# Substitutions in a nanobody designed against a Pam3 gp18 domain protein

The target was the cyanophage baseplate Pam3 plug gp18 domain-containing protein from Halobacteriales, possibly a single domain of it.

Target sequence: MTVETIPIPTEKAKRKEPIRLETTELDAWPGHRFEIRFDWNGQLDRWVLRLTHVETGREFVRAPACLMREYALDPYVTFVLFDPANQAERVTPENLGDGVELGVFPGPGGGS

Starting nanobody, numbered sequentially along the chain: EVQLVESGGGLVQAGGSLRLSCVASGIIFHDNQTAWYRQPPGNERDWVATIFLGITKYADSVKGRFTVSRDNAKNTLYLQMNSLEPEDTATYYCWDKRNNIWGQGTLVTVSS

Computed backbone of the complex, before any changes:
């Protein structure tokens, strides 16, 4: 079982460019991958996070990217944005991937 | 009453090791972000290491030498410090994000 952080391209984040990432295959959920998208919304001055199960195309999450909010993709995984040094008050273009990290950990169900 | 109590500090020669403990009462560490900070003499408090949902993160100055861990059954946070250097001399504090509380600190002195 793997608990890890997902690397985020800091230069794209600083330029407010769309970010698209995909998980590798997780030990707890073989054959399941998750697409992670960050899109900057300049009108709201925030990132919007979208999380999709690749194999089915199902979008589980479309929400503002907030620190310490658990984004559950039940039964598979939960994502969280956090600042280990606790210096950030919110997720910004300057800190996404650079101080603010995206963690992923297993959900309540294992193996389908 | 919520308390964090650090222990395990002391005087050690350079190259030595120490293990710090932080016992919590009145709160549960379980799924909370908890961290170690240190305050060198005459300086500000600096982040050292964080554990959150099984994810560990470290300041660059301590990577590879320090290991943070948590025993949830004992409600205790640990910091294993190896290959200690005089620059590691500081008062070490345990911190709990949920309640925003600090322990009293435990002094580590590393002599040449």
């Amino acid at each position: 079982m793997t608990v890890e952080t997902i690397p985020i391209p800091t230069e794209k984040a600083k330029r407010k460019e769309p970010i698209r990432l995909e998980t590798t295959e997780l030990d707890a959920w073989p054959g399941h991958r998750f697409e992670i998208r960050f899109d900057w919304n300049g009108q709201l001055d925030r990132w919007v996070l979208r999380l999709t199960h690749v194999e089915t195309g199902r979008e589980f999450v479309r929400a503002p990217a907030c620190l310490m909010r658990e984004y559950a993709l039940d039964p598979y995984v939960t994502f969280v944005l956090f600042d280990p040094a606790n210096q950030a008050e919110r997720v910004t273009p300057e800190n996404l991937g650079d101080g603010v990290e995206l963690g992923v950990f297993p959900g309540p169900g294992g193996g389908s | 009453e919520v308390q964090l109590v650090e222990s395990g500090g002391g005087l050690v020669q350079a190259g030595g090791s120490l293990r710090l403990s932080c016992v919590a009462s009145g709160i549960i560490f379980h799924d909370n972000q908890t961290a170690w900070y240190r305050q060198p003499p005459g300086n500000e408090r600096d982040w050292v290491a964080t554990i959150f949902l099984g994810i560990t993160k470290y300041a660059d100055s301590v990577k590879g030498r320090f290991t943070v861990s948590r025993d949830n059954a004992k409600n205790t946070l640990y910091l294993q410090m190896n290959s200690l250097e005089p620059e590691d001399t500081a008062t070490y504090y345990c911190w709990d994000k949920r309640n925003n509380i600090w322990g009293q600190g435990t002094l580590v002195t590393v002599s040449s």

All structures and outcomes here were computed predictions, and binding was never measured.

## Round 1: L53Y

L53Y, in CDR2, scored above the starting design and was kept. Leucine had rested against target Phe105. Tyrosine preserved that contact and added a hydrogen bond to target Glu70, probably suiting a site where an aromatic ring lay near an acidic group.

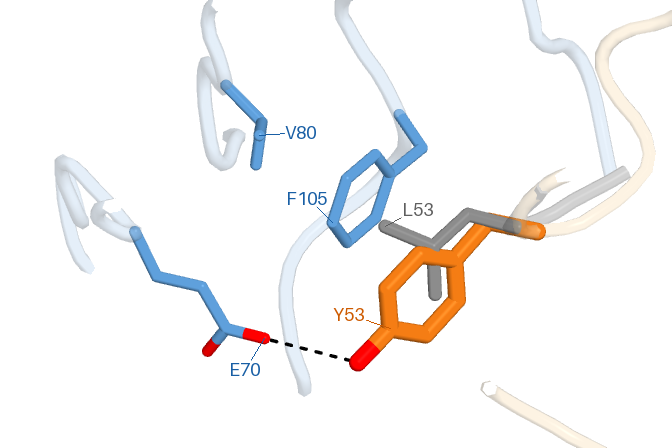
L53Y, with the old side chain gray, the new one orange, and target Glu70, Val80 and Phe105 blue. Here and below, any dashes link polar atoms that lie close in one sampled model; the text follows the consensus of the predictions, so the two can differ.

## Round 2: Y53A

With Y53A, the nanobody scored below the best design so far, so tyrosine stayed. Alanine still touched target Phe105 but could not hydrogen-bond to Glu70. A methyl group apparently offered this patch too little.

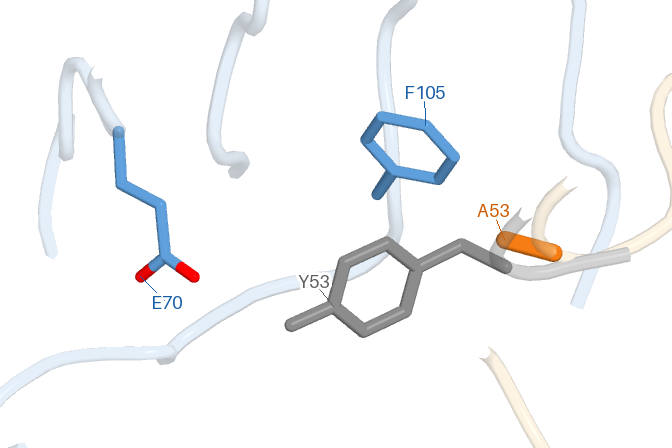
Y53A beside target Glu70 and Phe105.

## Round 3: T50I

The CDR2 substitution T50I scored far below the best design so far and was dropped. Threonine had packed against target Pro84 and hydrogen-bonded to its backbone. The variant could not be placed reliably on the target, so its contacts were unknown. Loss of the hydroxyl, added bulk, or both may have been responsible.

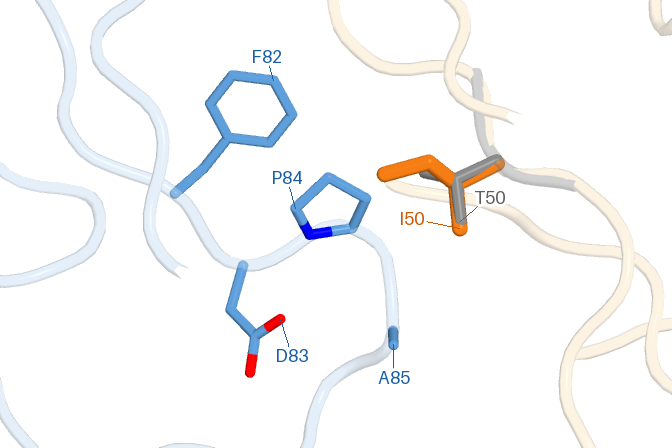
T50I laid onto the earlier design's pose, near target Phe82, Asp83, Pro84 and Ala85.

## Round 4: T50S, F52Y and I55L

Together, T50S, F52Y and I55L scored far below the best design so far, and none was kept. In CDR2, Thr50 had bonded to the backbone of target Pro84, Phe52 had covered target Met68, Val80 and Phe82, and Ile55 had met target Val3, Thr5 and Phe82. Although each change was conservative, no trustworthy arrangement of the complex emerged, and the loss could not be assigned to any one substitution.

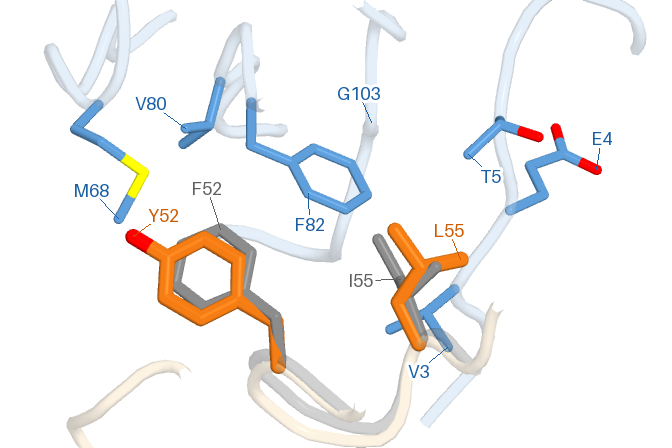
I55L and F52Y overlaid on the earlier pose, with target residues including Val3, Thr5, Met68 and Phe82.

## Round 5: K57L

K57L, also in CDR2, was discarded after scoring far below the best design so far. Lysine had formed a salt bridge with target Glu101 and a hydrogen bond with target Thr5, while lying against these residues and Pro84. Leucine could supply neither polar interaction, which may explain why the nanobody's position on the target became uncertain.

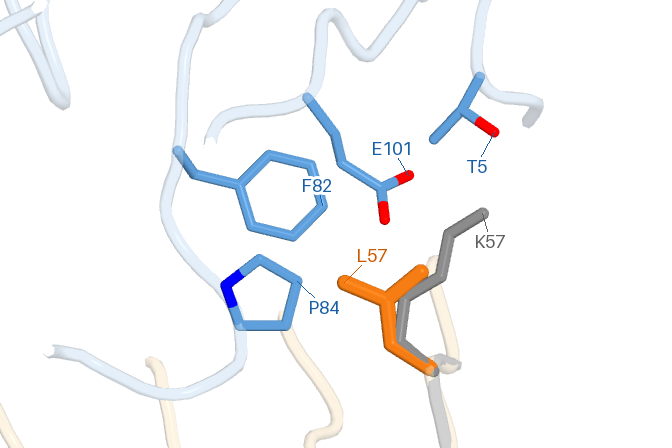
K57L superimposed on the earlier pose, near target Thr5, Pro84 and Glu101.

## Round 6: Q33M

In CDR1, Q33M scored above the best design so far and was carried forward alongside Tyr53. Glutamine had hydrogen-bonded to the backbone of target Asp83 and Pro84. Methionine gave up those bonds and settled against target Met68, Phe82 and Pro84. A flexible, nonpolar chain probably suited these hydrophobic neighbours better than an amide, which must shed water to be buried.

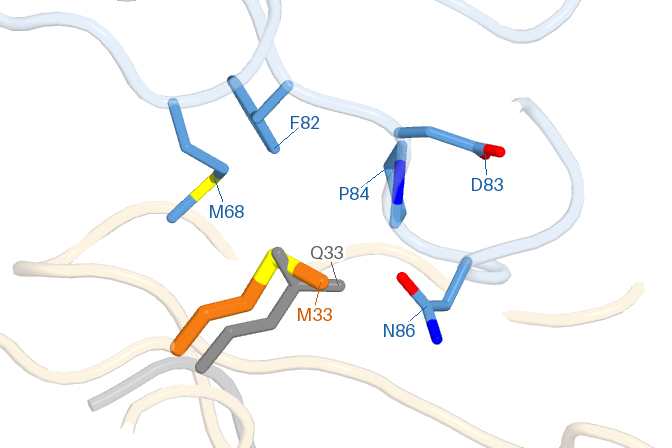
Q33M among target Met68, Phe82, Asp83 and Pro84.

## Round 7: Y53W

Y53W scored about level with the best design so far, and tyrosine remained. Tryptophan kept the contact with target Phe105 but lost the hydrogen bond to Glu70. That bond therefore seemed replaceable, perhaps because the broader ring compensated through packing.

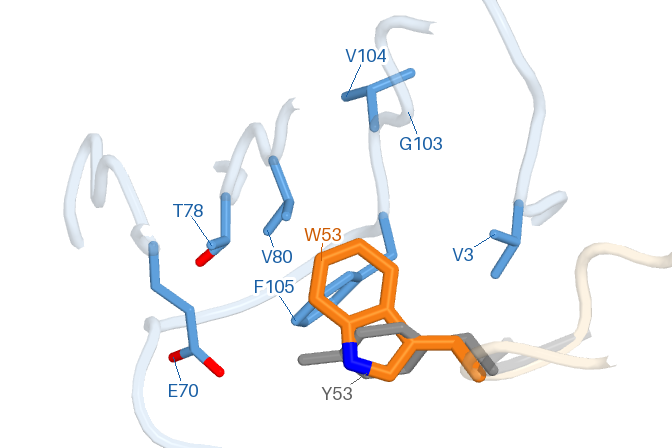
Y53W with nearby target residues, including Glu70, Val80 and Phe105.

## Round 8: F52V

The F52V variant scored below the best design so far and was set aside. In the current design, this CDR2 phenylalanine spanned target Met68, Val80, Phe82 and Phe105, whereas valine reached only Phe82.

Elsewhere, binder Met33 lost target Phe82 and binder Ile55 lost target Glu4 and Phe105, although binder Tyr53 gained packing against target Glu70. The ring at position 52 appeared both to cover the hydrophobic patch and to support its neighbours.

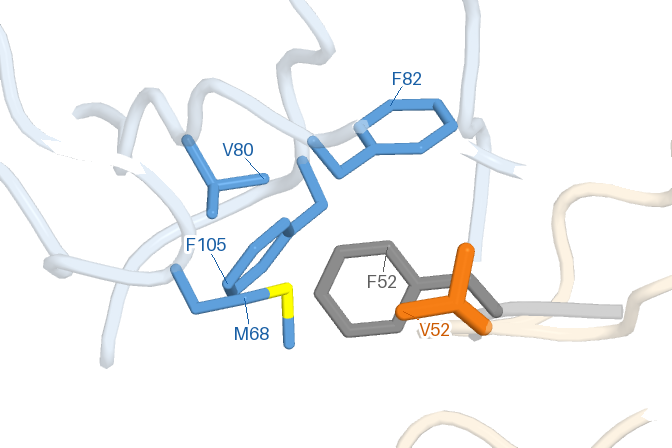
F52V facing target Met68, Val80, Phe82 and Phe105.

## Round 9: M33H

M33H scored below the best design so far, leaving methionine in CDR1. Histidine touched target Pro84 and hydrogen-bonded to its backbone, but lacked methionine's contacts with target Met68 and Phe82. As with glutamine, a backbone bond seemed to be worth less here than nonpolar packing.

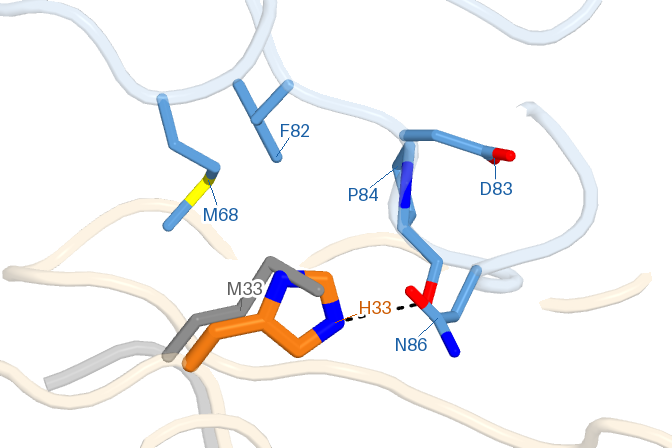
M33H near target Met68, Phe82 and Pro84.

## Round 10: T50L

With T50L, the nanobody scored far below the best design so far, and threonine was retained. No dependable pose was predicted. Like isoleucine, leucine was larger than threonine and had no hydroxyl for the backbone of target Pro84. Both results suggested a need for a small polar residue, without separating size from hydrogen bonding.

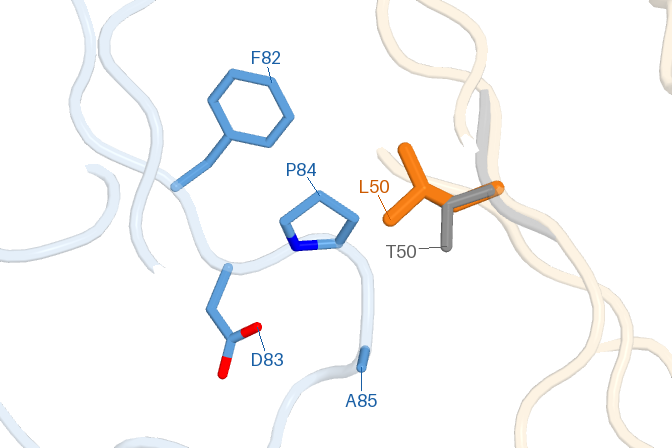
T50L placed on the earlier pose, beside target Phe82 through Ala85.

## Round 11: Y53V

Y53V was dropped after it scored below the best design so far. Valine maintained contact with target Phe105 but made no bond to Glu70. Binder Phe52 and Ile55 also lost their contacts with target Phe105, and Ile55 no longer met target Glu4. The short, branched side chain may have loosened the surrounding CDR2 packing.

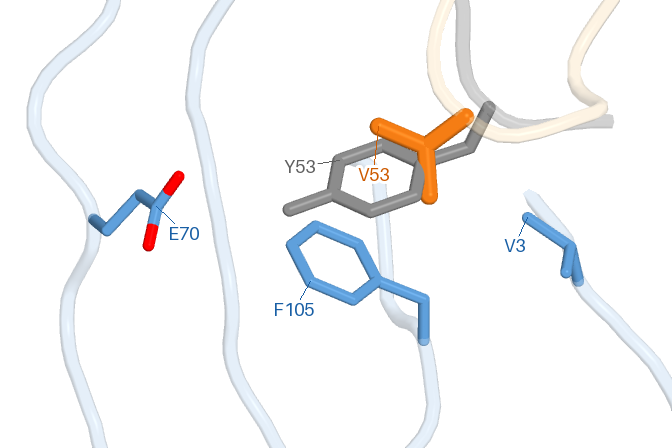
Y53V alongside target Val3, Glu70 and Phe105.

## Round 12: I55L

On its own, I55L scored about the same as the best design so far and was not adopted. Both isomers lay against target Val3, Glu4, Thr5, Phe82 and Phe105, so the site seemed to tolerate either branching pattern. This pointed toward T50S, F52Y or a combined effect in round 4, although that variant had lacked Met33 in the binder.

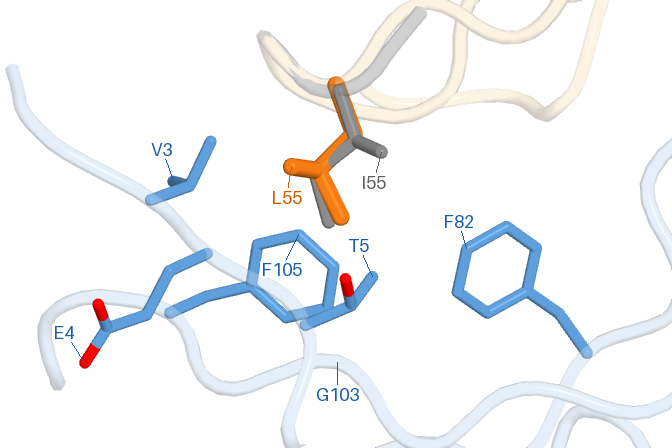
I55L among target Val3, Glu4, Thr5, Phe82 and Phe105.

## Round 13: Y53F

Y53F gave a design that scored below the best so far, so tyrosine stayed again. Phenylalanine still rested on target Phe105 but lacked the hydroxyl that had bonded to Glu70. This close comparison suggested that the bond helped a ring of this size, even though the larger tryptophan had managed without it.

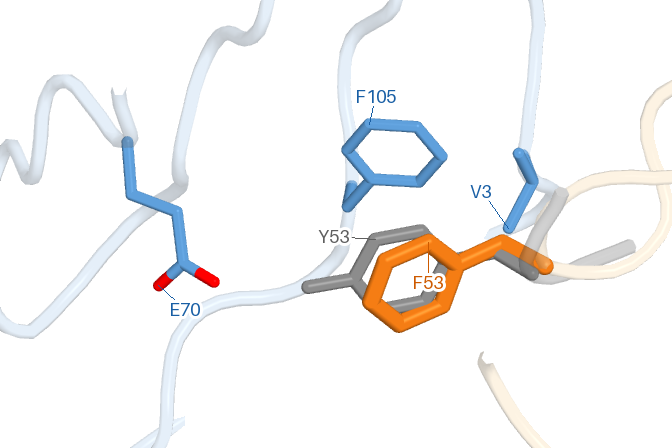
Y53F next to target Val3, Glu70 and Phe105.

## Round 14: H30E, N32D and Y53R

The combination of H30E, N32D and Y53R scored above the best design so far, and all three were carried forward. Arginine kept the packing against target Phe105 and replaced the hydrogen bond to Glu70 with a salt bridge. CDR1 positions 30 and 32 had no consistent target contact before or after.

A long side chain with a positive tip plausibly suited the aromatic and acidic pair. However, Y53R was never tried alone, so indirect help from the new acidic CDR1 residues could not be excluded.

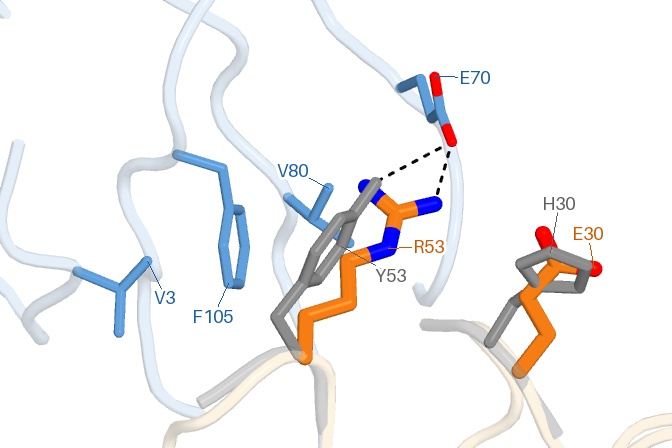
Y53R and H30E, with target Val3, Glu70, Val80 and Phe105.

## Round 15: F29I, D31N and R98L

A variant carrying F29I and D31N in CDR1 and R98L in CDR3 scored roughly even with the best design so far and was not kept. Neither the old nor the new residues engaged the target steadily, which was consistent with changes in size and charge having little net effect.

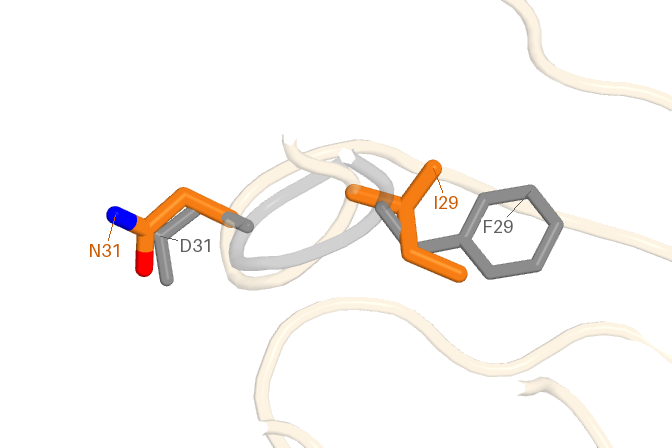
F29I and D31N, with no target residue close enough to be drawn.

## Round 16: M33F, R53I and G54S

M33F, R53I and G54S together scored far below the best design so far and were discarded. Binder Met33 had by now been touching target Met68, Phe82 and Asp83; phenylalanine lost Phe82 while adding Pro84 and Asn86. Isoleucine retained target Phe105 but gave up the salt bridge to Glu70. Serine leaned on target Val3, which glycine had only grazed.

Binder Phe52 also lost target Phe105, and binder Ile55 lost target Glu4 and Thr5. The missing salt bridge and disturbed packing probably outweighed the new contacts, though no substitution was isolated.

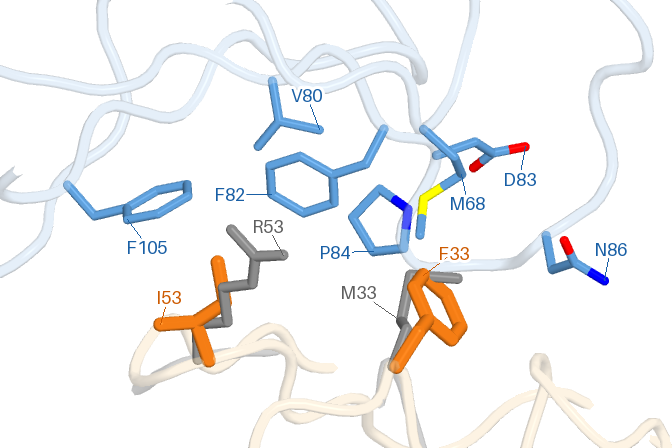
M33F and R53I, with target residues including Met68, Phe82, Pro84 and Phe105.

## Round 17: D31N, M33Q and R53I

With D31N, M33Q and R53I, the nanobody scored far below the best design so far, which stayed unchanged. Binder position 31 remained without a lasting contact. Glutamine returned to the backbone of target Asp83 and Pro84 at the expense of methionine's packing, and isoleucine touched target Phe105 without bridging to Glu70.

Binder Phe52 and Ile55 both lost target Phe105, and Ile55 also lost target Glu4. The changes at positions 33 and 53 were the likeliest causes, in unknown proportions.

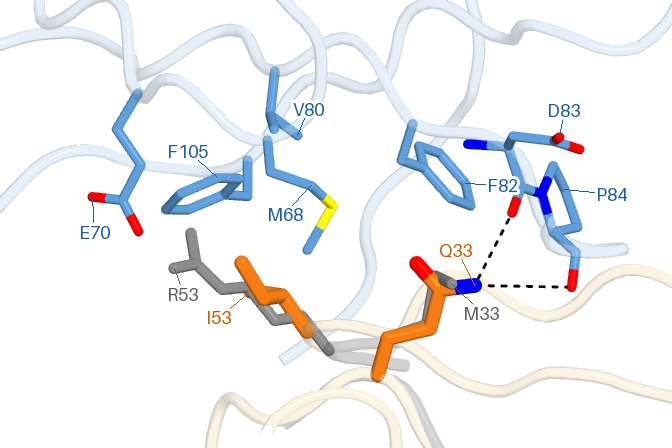
M33Q and R53I, with target residues including Glu70, Asp83, Pro84 and Phe105.

## Round 18: F52M

F52M scored below the best design so far, and phenylalanine was retained. Methionine reached the same target residues, Met68, Val80, Phe82 and Phe105, so the contacts did not explain the drop. A rigid, flat ring may have fitted the patch more closely than a flexible chain.

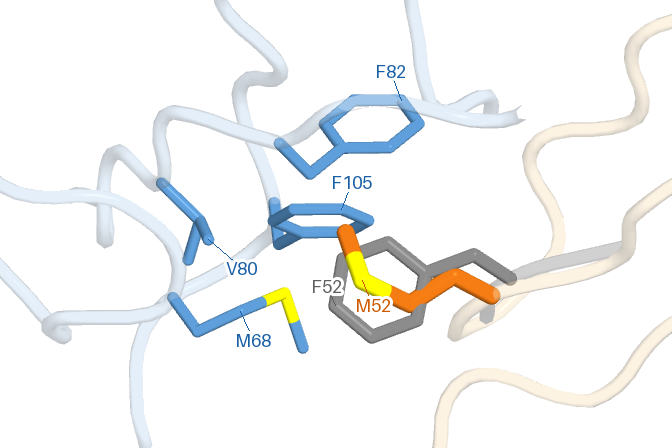
F52M opposite target Met68, Val80, Phe82 and Phe105.

## The final design

The best design overall came from round 14. It carried H30E, N32D, Q33M and L53R, scored far above the starting nanobody, and had a confidently predicted interface.

Final sequence: EVQLVESGGGLVQAGGSLRLSCVASGIIFEDDMTAWYRQPPGNERDWVATIFRGITKYADSVKGRFTVSRDNAKNTLYLQMNSLEPEDTATYYCWDKRNNIWGQGTLVTVSS

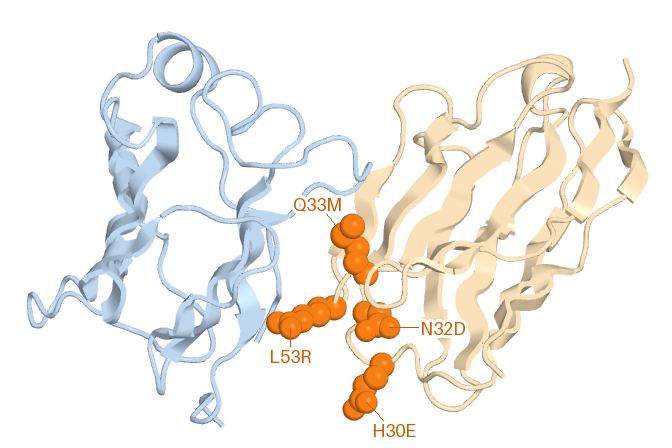
The final complex, with the target pale blue, the binder pale orange, and side chains that differ from the start as orange spheres.

## What the predictions favored

Much of the modelled interface ran through CDR2. The predictions favored phenylalanine at binder position 52, over the target's hydrophobic patch of Met68, Val80, Phe82 and Phe105, and either isoleucine or leucine at binder position 55. At position 53 they favored a long side chain able to meet target Phe105 while bonding to Glu70: tyrosine, or arginine in the best combination. Tryptophan matched tyrosine without that bond. In CDR1, methionine at position 33 was preferred to glutamine or histidine.

The apparent polar anchors were binder Thr50, with its hydroxyl at the backbone of target Pro84, and binder Lys57, with its positive charge at target Glu101. Framework Tyr37 and Trp47 bonded to the target backbone at Ala85 and Pro84, respectively, and CDR3 Trp95 and Lys97 met target Asn86, but these positions were never varied.

The single changes most strongly disfavored were larger aliphatic residues at binder position 50 and leucine at 57. The predictions also argued against valine or methionine at 52, and against small or aliphatic residues, or phenylalanine, at 53.